# Side-chain changes in a nanobody against a bacterial Fis-like protein

The surface covered by this nanobody (VHH) was a stretch of helices and adjoining loops on a putative Fis-like DNA-binding protein from bacteria. Tyrosine, methionine and leucine side chains lay there among acidic and amide groups. All structures and outcomes below were computed rather than measured, so every effect on binding should be read as a prediction.

Target sequence: MDTIELEPVKTNYNPNPAMSDPIQNQTLRECVHRALQNYFAQLEGHPPANVYEMVLAEIEVPLLQVVLKYTKGNQSKAAILLGLSRGTLRKKIKLYNIDQY

Starting nanobody: EVQLLESGGGLVQPGGSLRLSCAASGRTSGILAMGWFRQAPGKGREFVATINLAYGTAYYGDSVKGRFTISRDNSKNTAYLQMNSLRAEDTAVYYCAAADSVFLMLALSSEIKYWGQGTQVTVSS

Modelled complex:
């Protein structure tokens, strides 16, 4: 058993509001799929454009935030964990205006 | 924690133009979308336009497409809405909004946390 030493985001997390909700058992793939189904259902005539950029940002931002939190802001370690160069990681942090430690 | 200061509204004749500005201040890190909604008397809030602050991609409601242009200046944390060819039906209070996601602006507007005070735009002859 490999233990992941992921520190939770420092927010007022309340686990009880939706613990009976089956969403807790969904895979990342299933969550993304449902979110996109809801997005397209709610557009109501807006032509979808640049959906790839939108979806990538929705995935990349929390990925970067979680990994940077895990490495306590160490970008060298974060880049290694992400499989990115340090330059690429720095560019994405700037692109998405992500908080630094 | 984010404050939005709007300006640029007013009274204009049909066919005229106005430019709205929305300047974000406070802790703006993580804000990736800015845009406008409007509310005419007796009607619900309607999406007008939003811009992806990272890529500069703009999105427009059908009623304003081709007449309105949204832009941004990230160095000033400011979005602009250029409103051309104004019509009487454009009369409304225009609200700037900011979010961490374009998805909130396009589909989940009830979850948007940051709103400006509203700017009256009146198109009347």
């Amino acid at each position: 058993m490999d233990t992941i030493e992921l520190e939770p985001v420092k927010t007022n997390y309340n686990p009880n509001p939706a613990m009976s909700d089956p969403i807790q058992n969904q895979t990342l793939r299933e969550c993304v799929h449902r979110a996109l189904q809801n997005y397209f259902a709610q557009l109501e005539g807006h032509p979808p454009a640049n959906v790839y950029e939108m979806v990538l940002a929705e995935i990349e931002v929390p990925l970067l935030q979680v990994v940077l939190k895990y490495t306590k802001g160490n970008q060298s370690k974060a880049a290694i964990l992400l499989g990115l160069s340090r330059g690429t990681l720095r560019k994405k942090i700037k692109l998405y205006n992500i908080d630094q430690y | 924690e984010v404050q939005l200061l709007e300006s640029g509204g007013g009274l204009v004749q049909p066919g005229g133009s106005l430019r709205l500005s929305c300047a974000a201040s406070g802790r703006t890190s993580g804000i990736l979308a800015m845009g406008w909604f409007r509310q005419a008397p007796g009607k619900g809030r309607e999406f007008v336009a939003t811009i992806n602050l990272a890529y500069g991609t703009a999105y427009y409601g059908d009623s304003v497409k081709g007449r309105f242009t949204i832009s941004r200046d990230n160095s000033k944390n400011t979005a602009y809405l250029q409103m051309n060819s104004l019509r009487a039906e454009d009369t409304a209070v225009y609200y700037c909004a900011a979010a961490d996601s374009v998805f909130l602006m396009l589909a989940l507007s009830s979850e948007i946390k940051y709103w400006g005070q509203g700017t009256q735009v009146t198109v009347s002859s």

Numbering is sequential along each chain and follows no antibody scheme. At the start, the nanobody's CDR1 loop lay against target residues Tyr96, Asn97 and Asp99. CDR2 reached from the target's Ala49 and Glu53 across to Leu95, and CDR3 covered its Tyr39, Met54 and Glu58. Each variant was built on and compared with the template, meaning the best design so far.

## Variant 1: R27K and A107W

In the nanobody, Arg27 only grazed target Asp99, and Ala107 rested on target Tyr39. With lysine and tryptophan in their places, the variant was predicted to bind more weakly and was set aside. It gave no reliable model of the complex. The bulky indole may have been hard to accommodate, but neither change was tested alone.

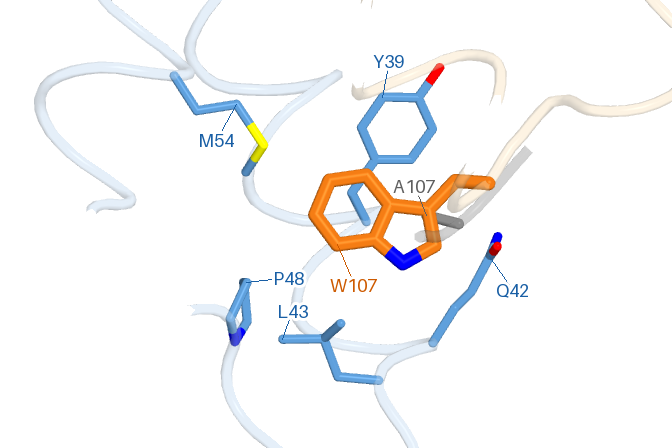
A107W is shown with target Tyr39, Gln42 and Leu43, with the old side chain in gray, the new one in orange and target residues in blue. Only one of the repeated predictions is pictured each time, with dashes for its possible hydrogen bonds; only those that persist from model to model count as bonds in the text.

## Variant 2: L106K

Lysine replaced CDR3 Leu106, which lay against target Tyr39 and Met54. This variant underperformed in silico, and the starting design remained the template. Its placement on the target was uncertain, leaving no contacts to explain the result on this template.

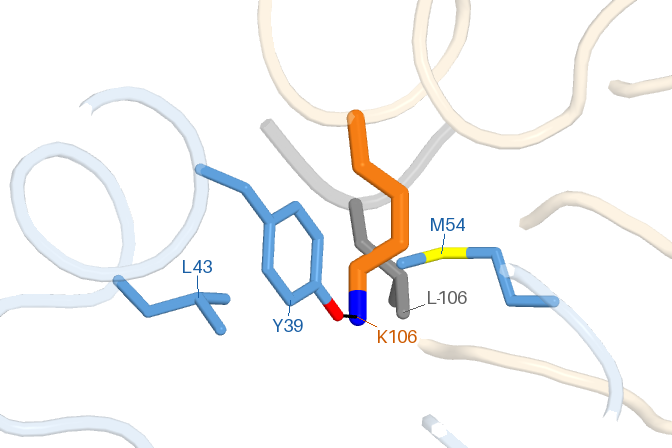
L106K is shown beside target Tyr39, Leu43 and Met54.

## Variant 3: L32Q and Y59R

CDR1 Leu32, which touched target Tyr96, became glutamine. CDR2 Tyr59, which contacted target Ala49 and Met54 and hydrogen-bonded to the Ala49 backbone, became arginine. The pair was predicted to stabilize the complex, and the variant became the template.

Gln32 lay against target Val61 and Tyr96 and hydrogen-bonded to the Tyr96 backbone, while Arg59 bonded to the backbone of target Pro47 and Ala49. Nanobody Ser29 also engaged target Asp99 more closely, although its neighbor Thr28 lost a backbone bond to target Asn97. Both new side chains are flexible hydrogen-bond donors, probably well suited to exposed carbonyls, but the credit could not be divided between them.

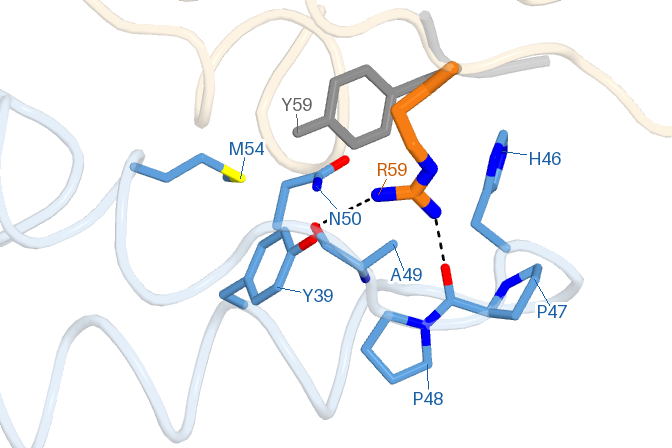
Y59R is shown with target Tyr39, Met54 and the loop from His46 to Asn50.

## Variant 4: T28I and D100M

Nanobody Thr28 and Asp100, in only marginal contact with target Asn97 and Glu58 respectively, became isoleucine and methionine. These changes were expected to reduce affinity sharply and were dropped. No dependable binding geometry emerged. One or both polar residues may have helped shape their own loops, a role that target contacts would not reveal.

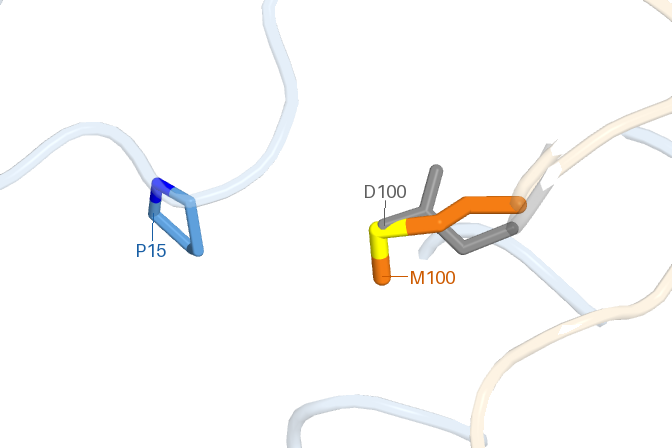
D100M is shown near target Pro15, with the variant superimposed on the template's pose.

## Variant 5: D100I and F103M

Within CDR3, isoleucine replaced Asp100, at the fringe of target Glu58, and methionine replaced Phe103, which nestled among target Leu36, Tyr39, Met54, Val55 and Glu58. The variant was predicted to bind far more weakly, so the template stood. The complex could not be modeled with confidence. Altered loop shape, poorer packing at position 103, or both could have been responsible.

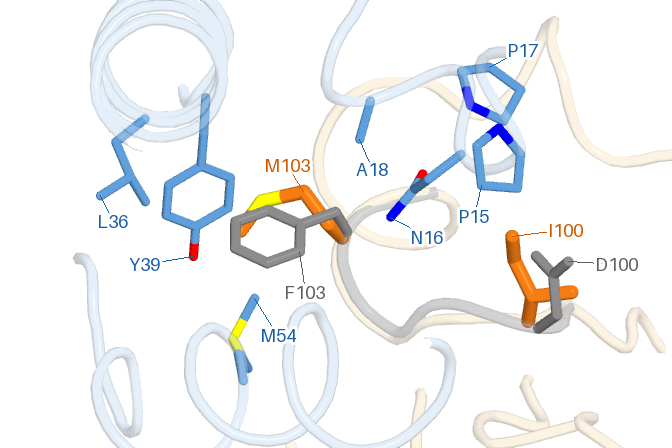
F103M and D100I are overlaid on the template's pose, with target Pro15 to Ala18, Leu36, Tyr39 and Met54.

## Variant 6: S29Q and L108N

CDR1 Ser29, which touched target Asp99 and hydrogen-bonded to the backbone there and at Asn97, became glutamine. CDR3 Leu108, which skimmed target Asn38 and Gln42, became asparagine. The result outperformed the template in silico and replaced it.

Gln29 lay against target Asp99 without the serine's hydrogen bonds, and Asn108 only brushed target Asn38, Gln42 and Glu44. These contacts did not explain the gain, though an amide may have suited the polar surroundings of position 108 better than leucine.

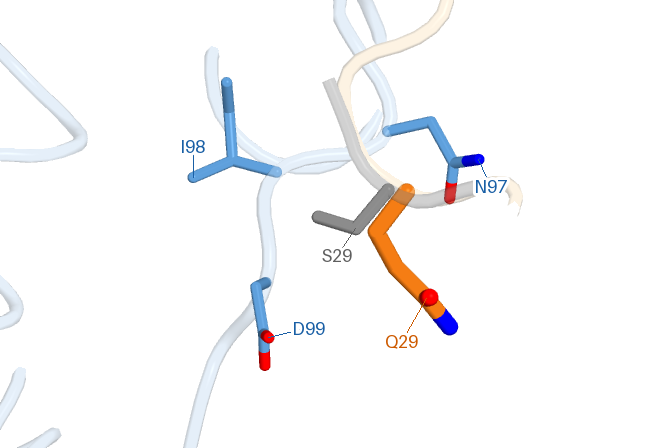
S29Q is shown next to target Asn97, Ile98 and Asp99.

## Variant 7: N52I

CDR2 Asn52, in light contact with target Glu53, was changed to isoleucine. This was predicted to destabilize the complex and was not kept. Ile52 scarcely reached target Met54, while packing was lost between nanobody Arg59 and target Ala49 and between nanobody Phe103 and target Val55. A hydrophobic replacement for the small amide may have disturbed the fit of the surrounding loops.

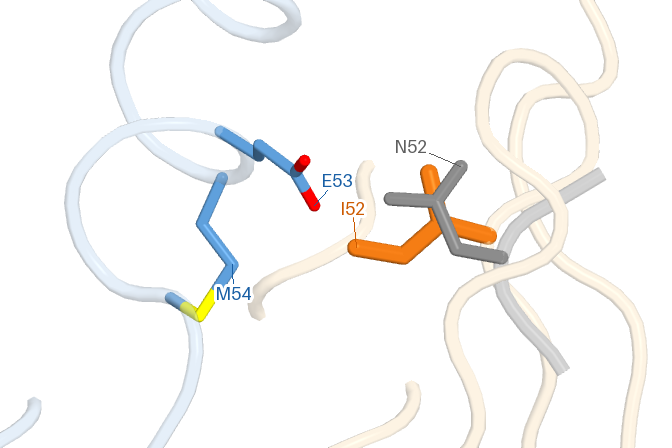
N52I is shown with target Glu53 and Met54.

## Variant 8: Y55A and F103L

CDR2 Tyr55, which pressed against target Glu53 and Leu95 and hydrogen-bonded to Tyr96, became alanine. CDR3 Phe103, seated in the patch around target Tyr39 and Met54, became leucine. Predicted binding was much weaker, and both changes were discarded. No trustworthy pose was found. Removing the tyrosine's ring and hydroxyl was a plausible cause, although its effect was not separated from that of F103L.

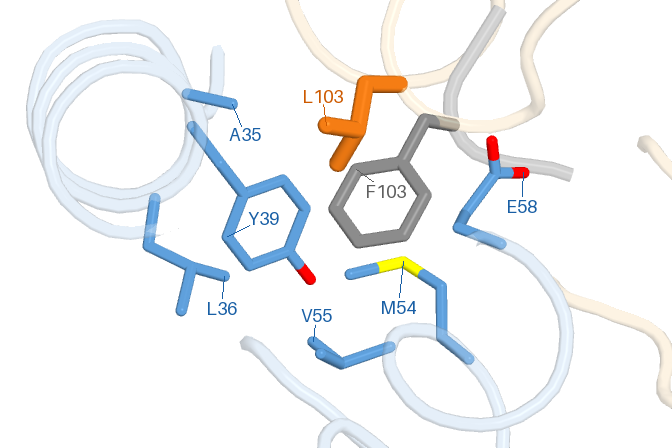
F103L is shown among target Ala35, Leu36, Tyr39, Met54, Val55 and Glu58.

## Variant 9: Q29S and Q32N

In CDR1, Gln29, which touched target Asp99, reverted to serine. Gln32, which contacted target Val61 and Tyr96 and bonded to the latter's backbone, became asparagine. The variant underperformed by a wide margin in silico, and both glutamines stayed.

Its binding mode was unresolved. Serine had been compatible with a defined interface earlier, so suspicion fell more on Asn32, which is a methylene shorter than glutamine and might not have reached the target backbone.

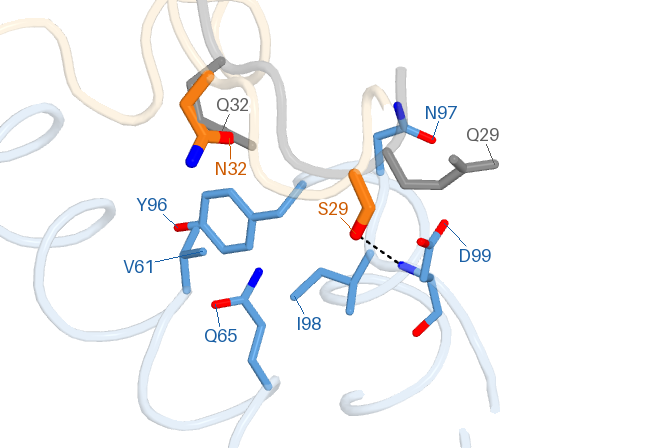
Q29S and Q32N are shown with target Val61, Gln65 and Tyr96 to Asp99.

## Variant 10: A107G

Glycine replaced CDR3 Ala107, which made only glancing contact with target Tyr39, Gln42 and Glu44. Removing this methyl group was expected to reduce affinity greatly, so alanine was retained. Gly107 had no persistent contact with the target. The lost contacts seemed too slight to explain so large an effect, and glycine may instead have loosened the loop.

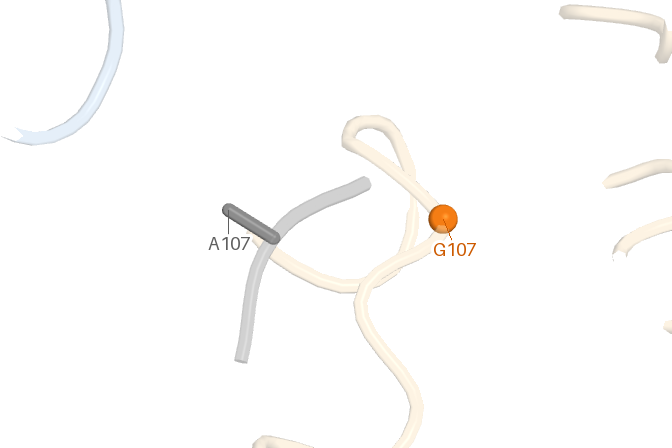
A107G is shown with the template laid onto the variant's pose and no target residue close enough to draw.

## Variant 11: Q29F and G30L

Phenylalanine replaced CDR1 Gln29, beside target Asp99, and leucine replaced the adjacent Gly30, whose backbone hydrogen-bonded to that of target Asn97. Together they were predicted to destabilize the complex severely, and the template was unchanged. The variant could not be placed reliably. Glycine allows close approach and unusual backbone angles, which leucine may have prevented, although Phe29 could also have contributed.

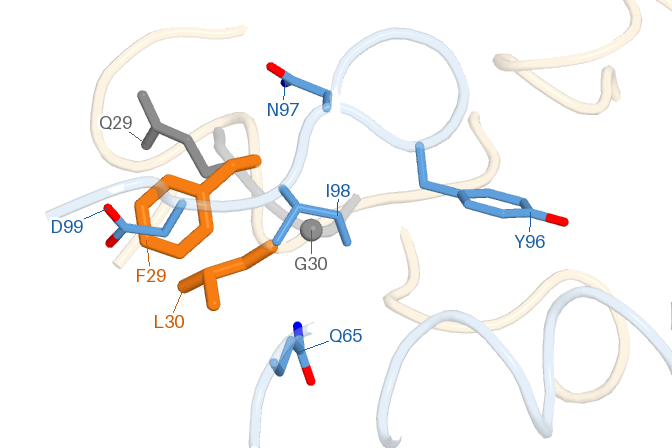
Q29F and G30L are superimposed on the template's pose, near target Gln65 and Tyr96 to Asp99.

## Variant 12: N52Y

Nanobody Asn52, still at the edge of target Glu53, became tyrosine. The variant was predicted to bind more weakly and went no further. Tyr52 did settle against target Met54, but that contact apparently failed to offset the cost of replacing a small polar residue with a large ring.

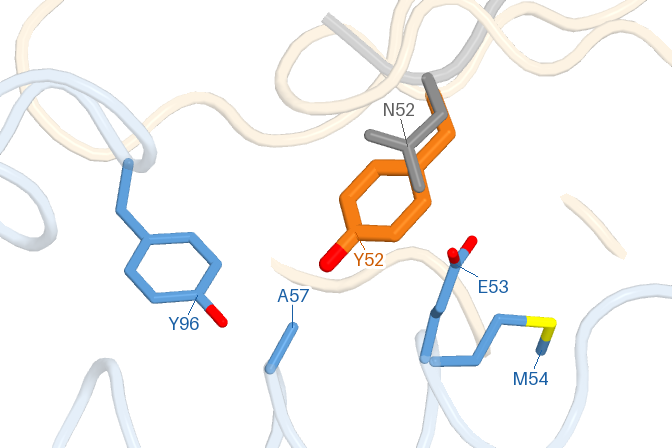
N52Y is shown with target Glu53, Met54, Ala57 and Tyr96.

## Variant 13: L106K

Lysine again replaced CDR3 Leu106, which in the current template leaned on target Met54. This time the change was expected to enhance affinity, and it was carried forward.

Lys106 lay along target Tyr39 and Gln42 and hydrogen-bonded to Gln42, while nanobody Ala107 gained packing against target Leu43 and Glu44. Lysine's hydrocarbon stem and polar tip probably suited this boundary between aromatic and polar surface. The same change had fared worse in variant 2, so its benefit evidently depended on one or more of the changes adopted since.

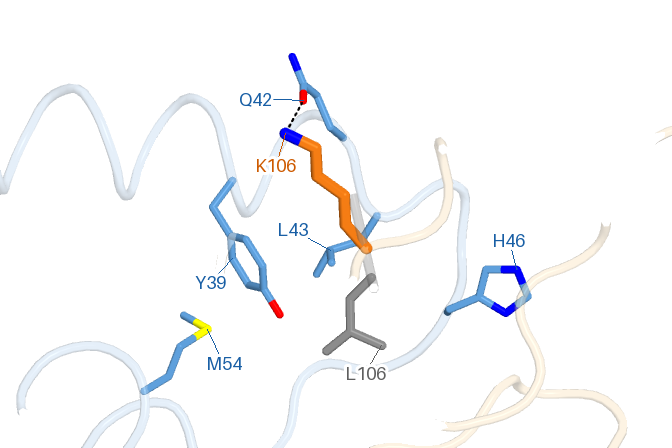
L106K is shown among target Tyr39, Gln42, Leu43, His46 and Met54.

## Variant 14: F103I

CDR3 Phe103, now surrounded by target Ala35, Leu36, Tyr39, Met54, Val55 and Glu58, became isoleucine. The variant was predicted to bind more tightly and took over as the template.

Ile103 gave up target Leu36 and Val55 but kept the other contacts, and its backbone and that of neighboring Val102 hydrogen-bonded to target Glu58. Nanobody Asn52 gained a bond to the target's Glu53 backbone, and the backbones of nanobody Ala107 and target Gln42 also became linked. The smaller side chain may have let the loops settle closer. Methionine and leucine had been tried here only alongside other changes, so their own effects remained unknown.

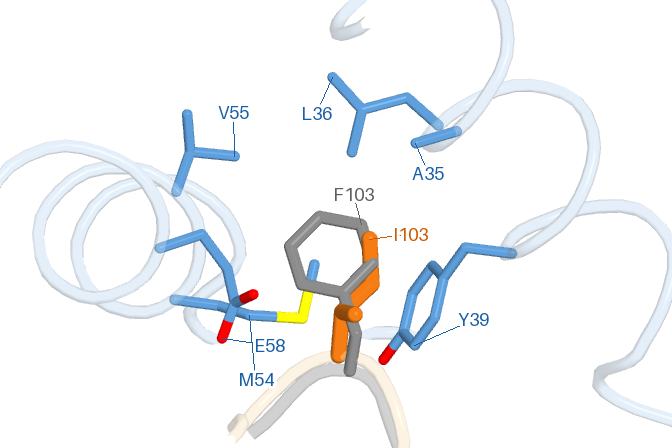
F103I is shown with target Ala35, Leu36, Tyr39, Met54, Val55 and Glu58.

## Variant 15: N52M

Methionine replaced nanobody Asn52, which now hydrogen-bonded to the backbone of target Glu53. In silico, the variant underperformed heavily and was rejected.

Met52 lay against target Glu53 and Met54, nanobody Thr57 gained a bond to target Glu53, and nanobody Val102 met target Glu58. However, the nanobody's Tyr55 and Asp62 lost packing against target Tyr96 and Pro47 respectively, and its Lys106 lost the bond to target Gln42. As with isoleucine and tyrosine, a larger, less polar residue here seemed to fit the interface less well.

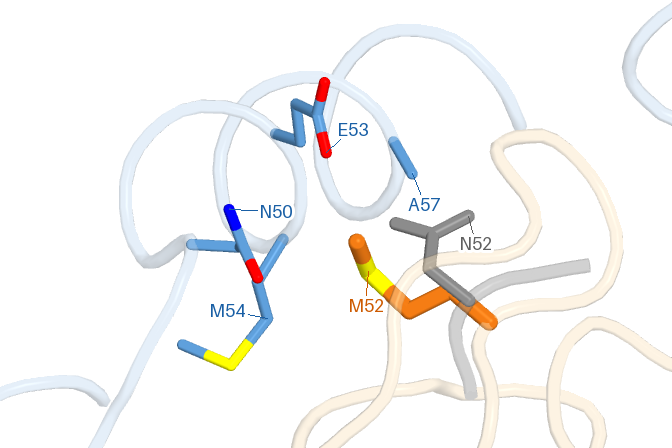
N52M is shown beside target Asn50, Glu53, Met54 and Ala57.

## Variant 16: T28A and A54L

CDR1 Thr28, just within reach of target Asn97, became alanine, and CDR2 Ala54, tucked against target Leu95 and Tyr96, became leucine. A large loss of affinity was predicted, and neither change was adopted. The modeled placement was unreliable. Leucine may have crowded the target helix, but Thr28 had also been replaced in variant 4, so its loss could have mattered too.

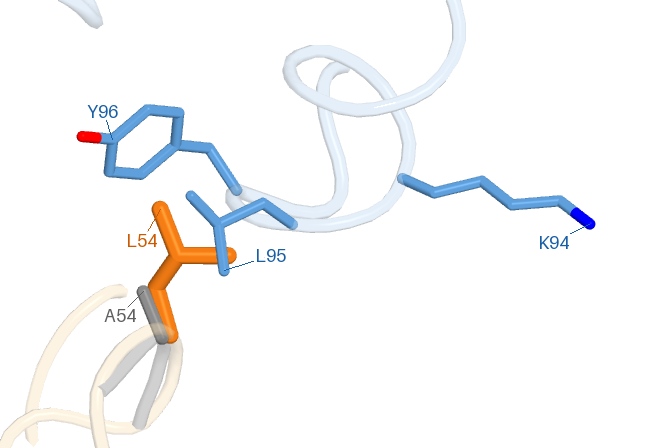
A54L is overlaid on the template's pose, with target Lys94, Leu95 and Tyr96.

## The final design: S29Q, L32Q, Y59R, F103I, L106K and L108N

Variant 14 was the best design overall. It was predicted to bind far more tightly than the starting nanobody, and its interface was modeled with confidence.

Final sequence: EVQLLESGGGLVQPGGSLRLSCAASGRTQGIQAMGWFRQAPGKGREFVATINLAYGTARYGDSVKGRFTISRDNSKNTAYLQMNSLRAEDTAVYYCAAADSVILMKANSSEIKYWGQGTQVTVSS

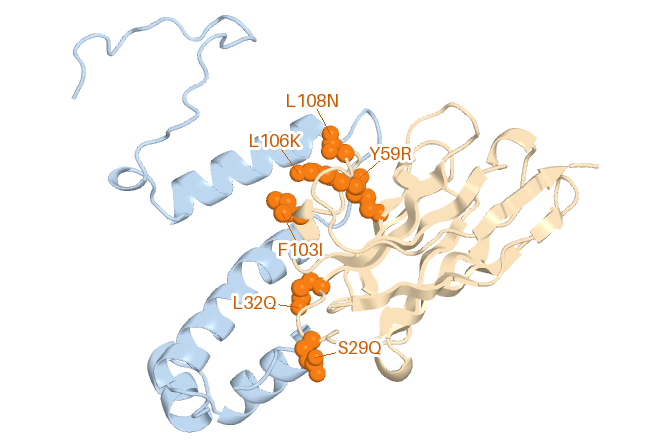
The whole final complex is shown with the target in pale blue, the nanobody in pale orange and the side chains that differ from the start as orange spheres.

## What this target wants from a binder

In CDR3, the predictions favored compact hydrophobic packing bordered by hydrogen bonds. Val102 and Ile103 covered the patch around target Met54 and Tyr39, while their backbones and Ser101 bonded to target Glu58. Lys106, Ala107 and Asn108 gathered around target Gln42, with lysine favored only on the later template.

In CDR2, the favored arrangement had a small amide at position 52, with Ala54 and aromatic Tyr55 against target Leu95 and Tyr96. The long donor Arg59 ended up bonded to target Tyr39 and resting on Pro48 and Ala49, near where framework Phe47 and Asp62 met target His46 and Pro47. In CDR1, the predictions favored glutamines at 29 and 32, facing target Asp99 and Tyr96, with Gly30 bonded to the target's Asn97 backbone.

The clearest things to avoid, each predicted to weaken binding on its own, were larger, more hydrophobic residues at nanobody position 52 and glycine at 107. Paired changes argued more tentatively against bulk at 30, 54 or 107, shortening Gln32 or Tyr55, and replacing Thr28 or Asp100 with nonpolar residues. In these models, having little contact with the target did not make a position safe to change.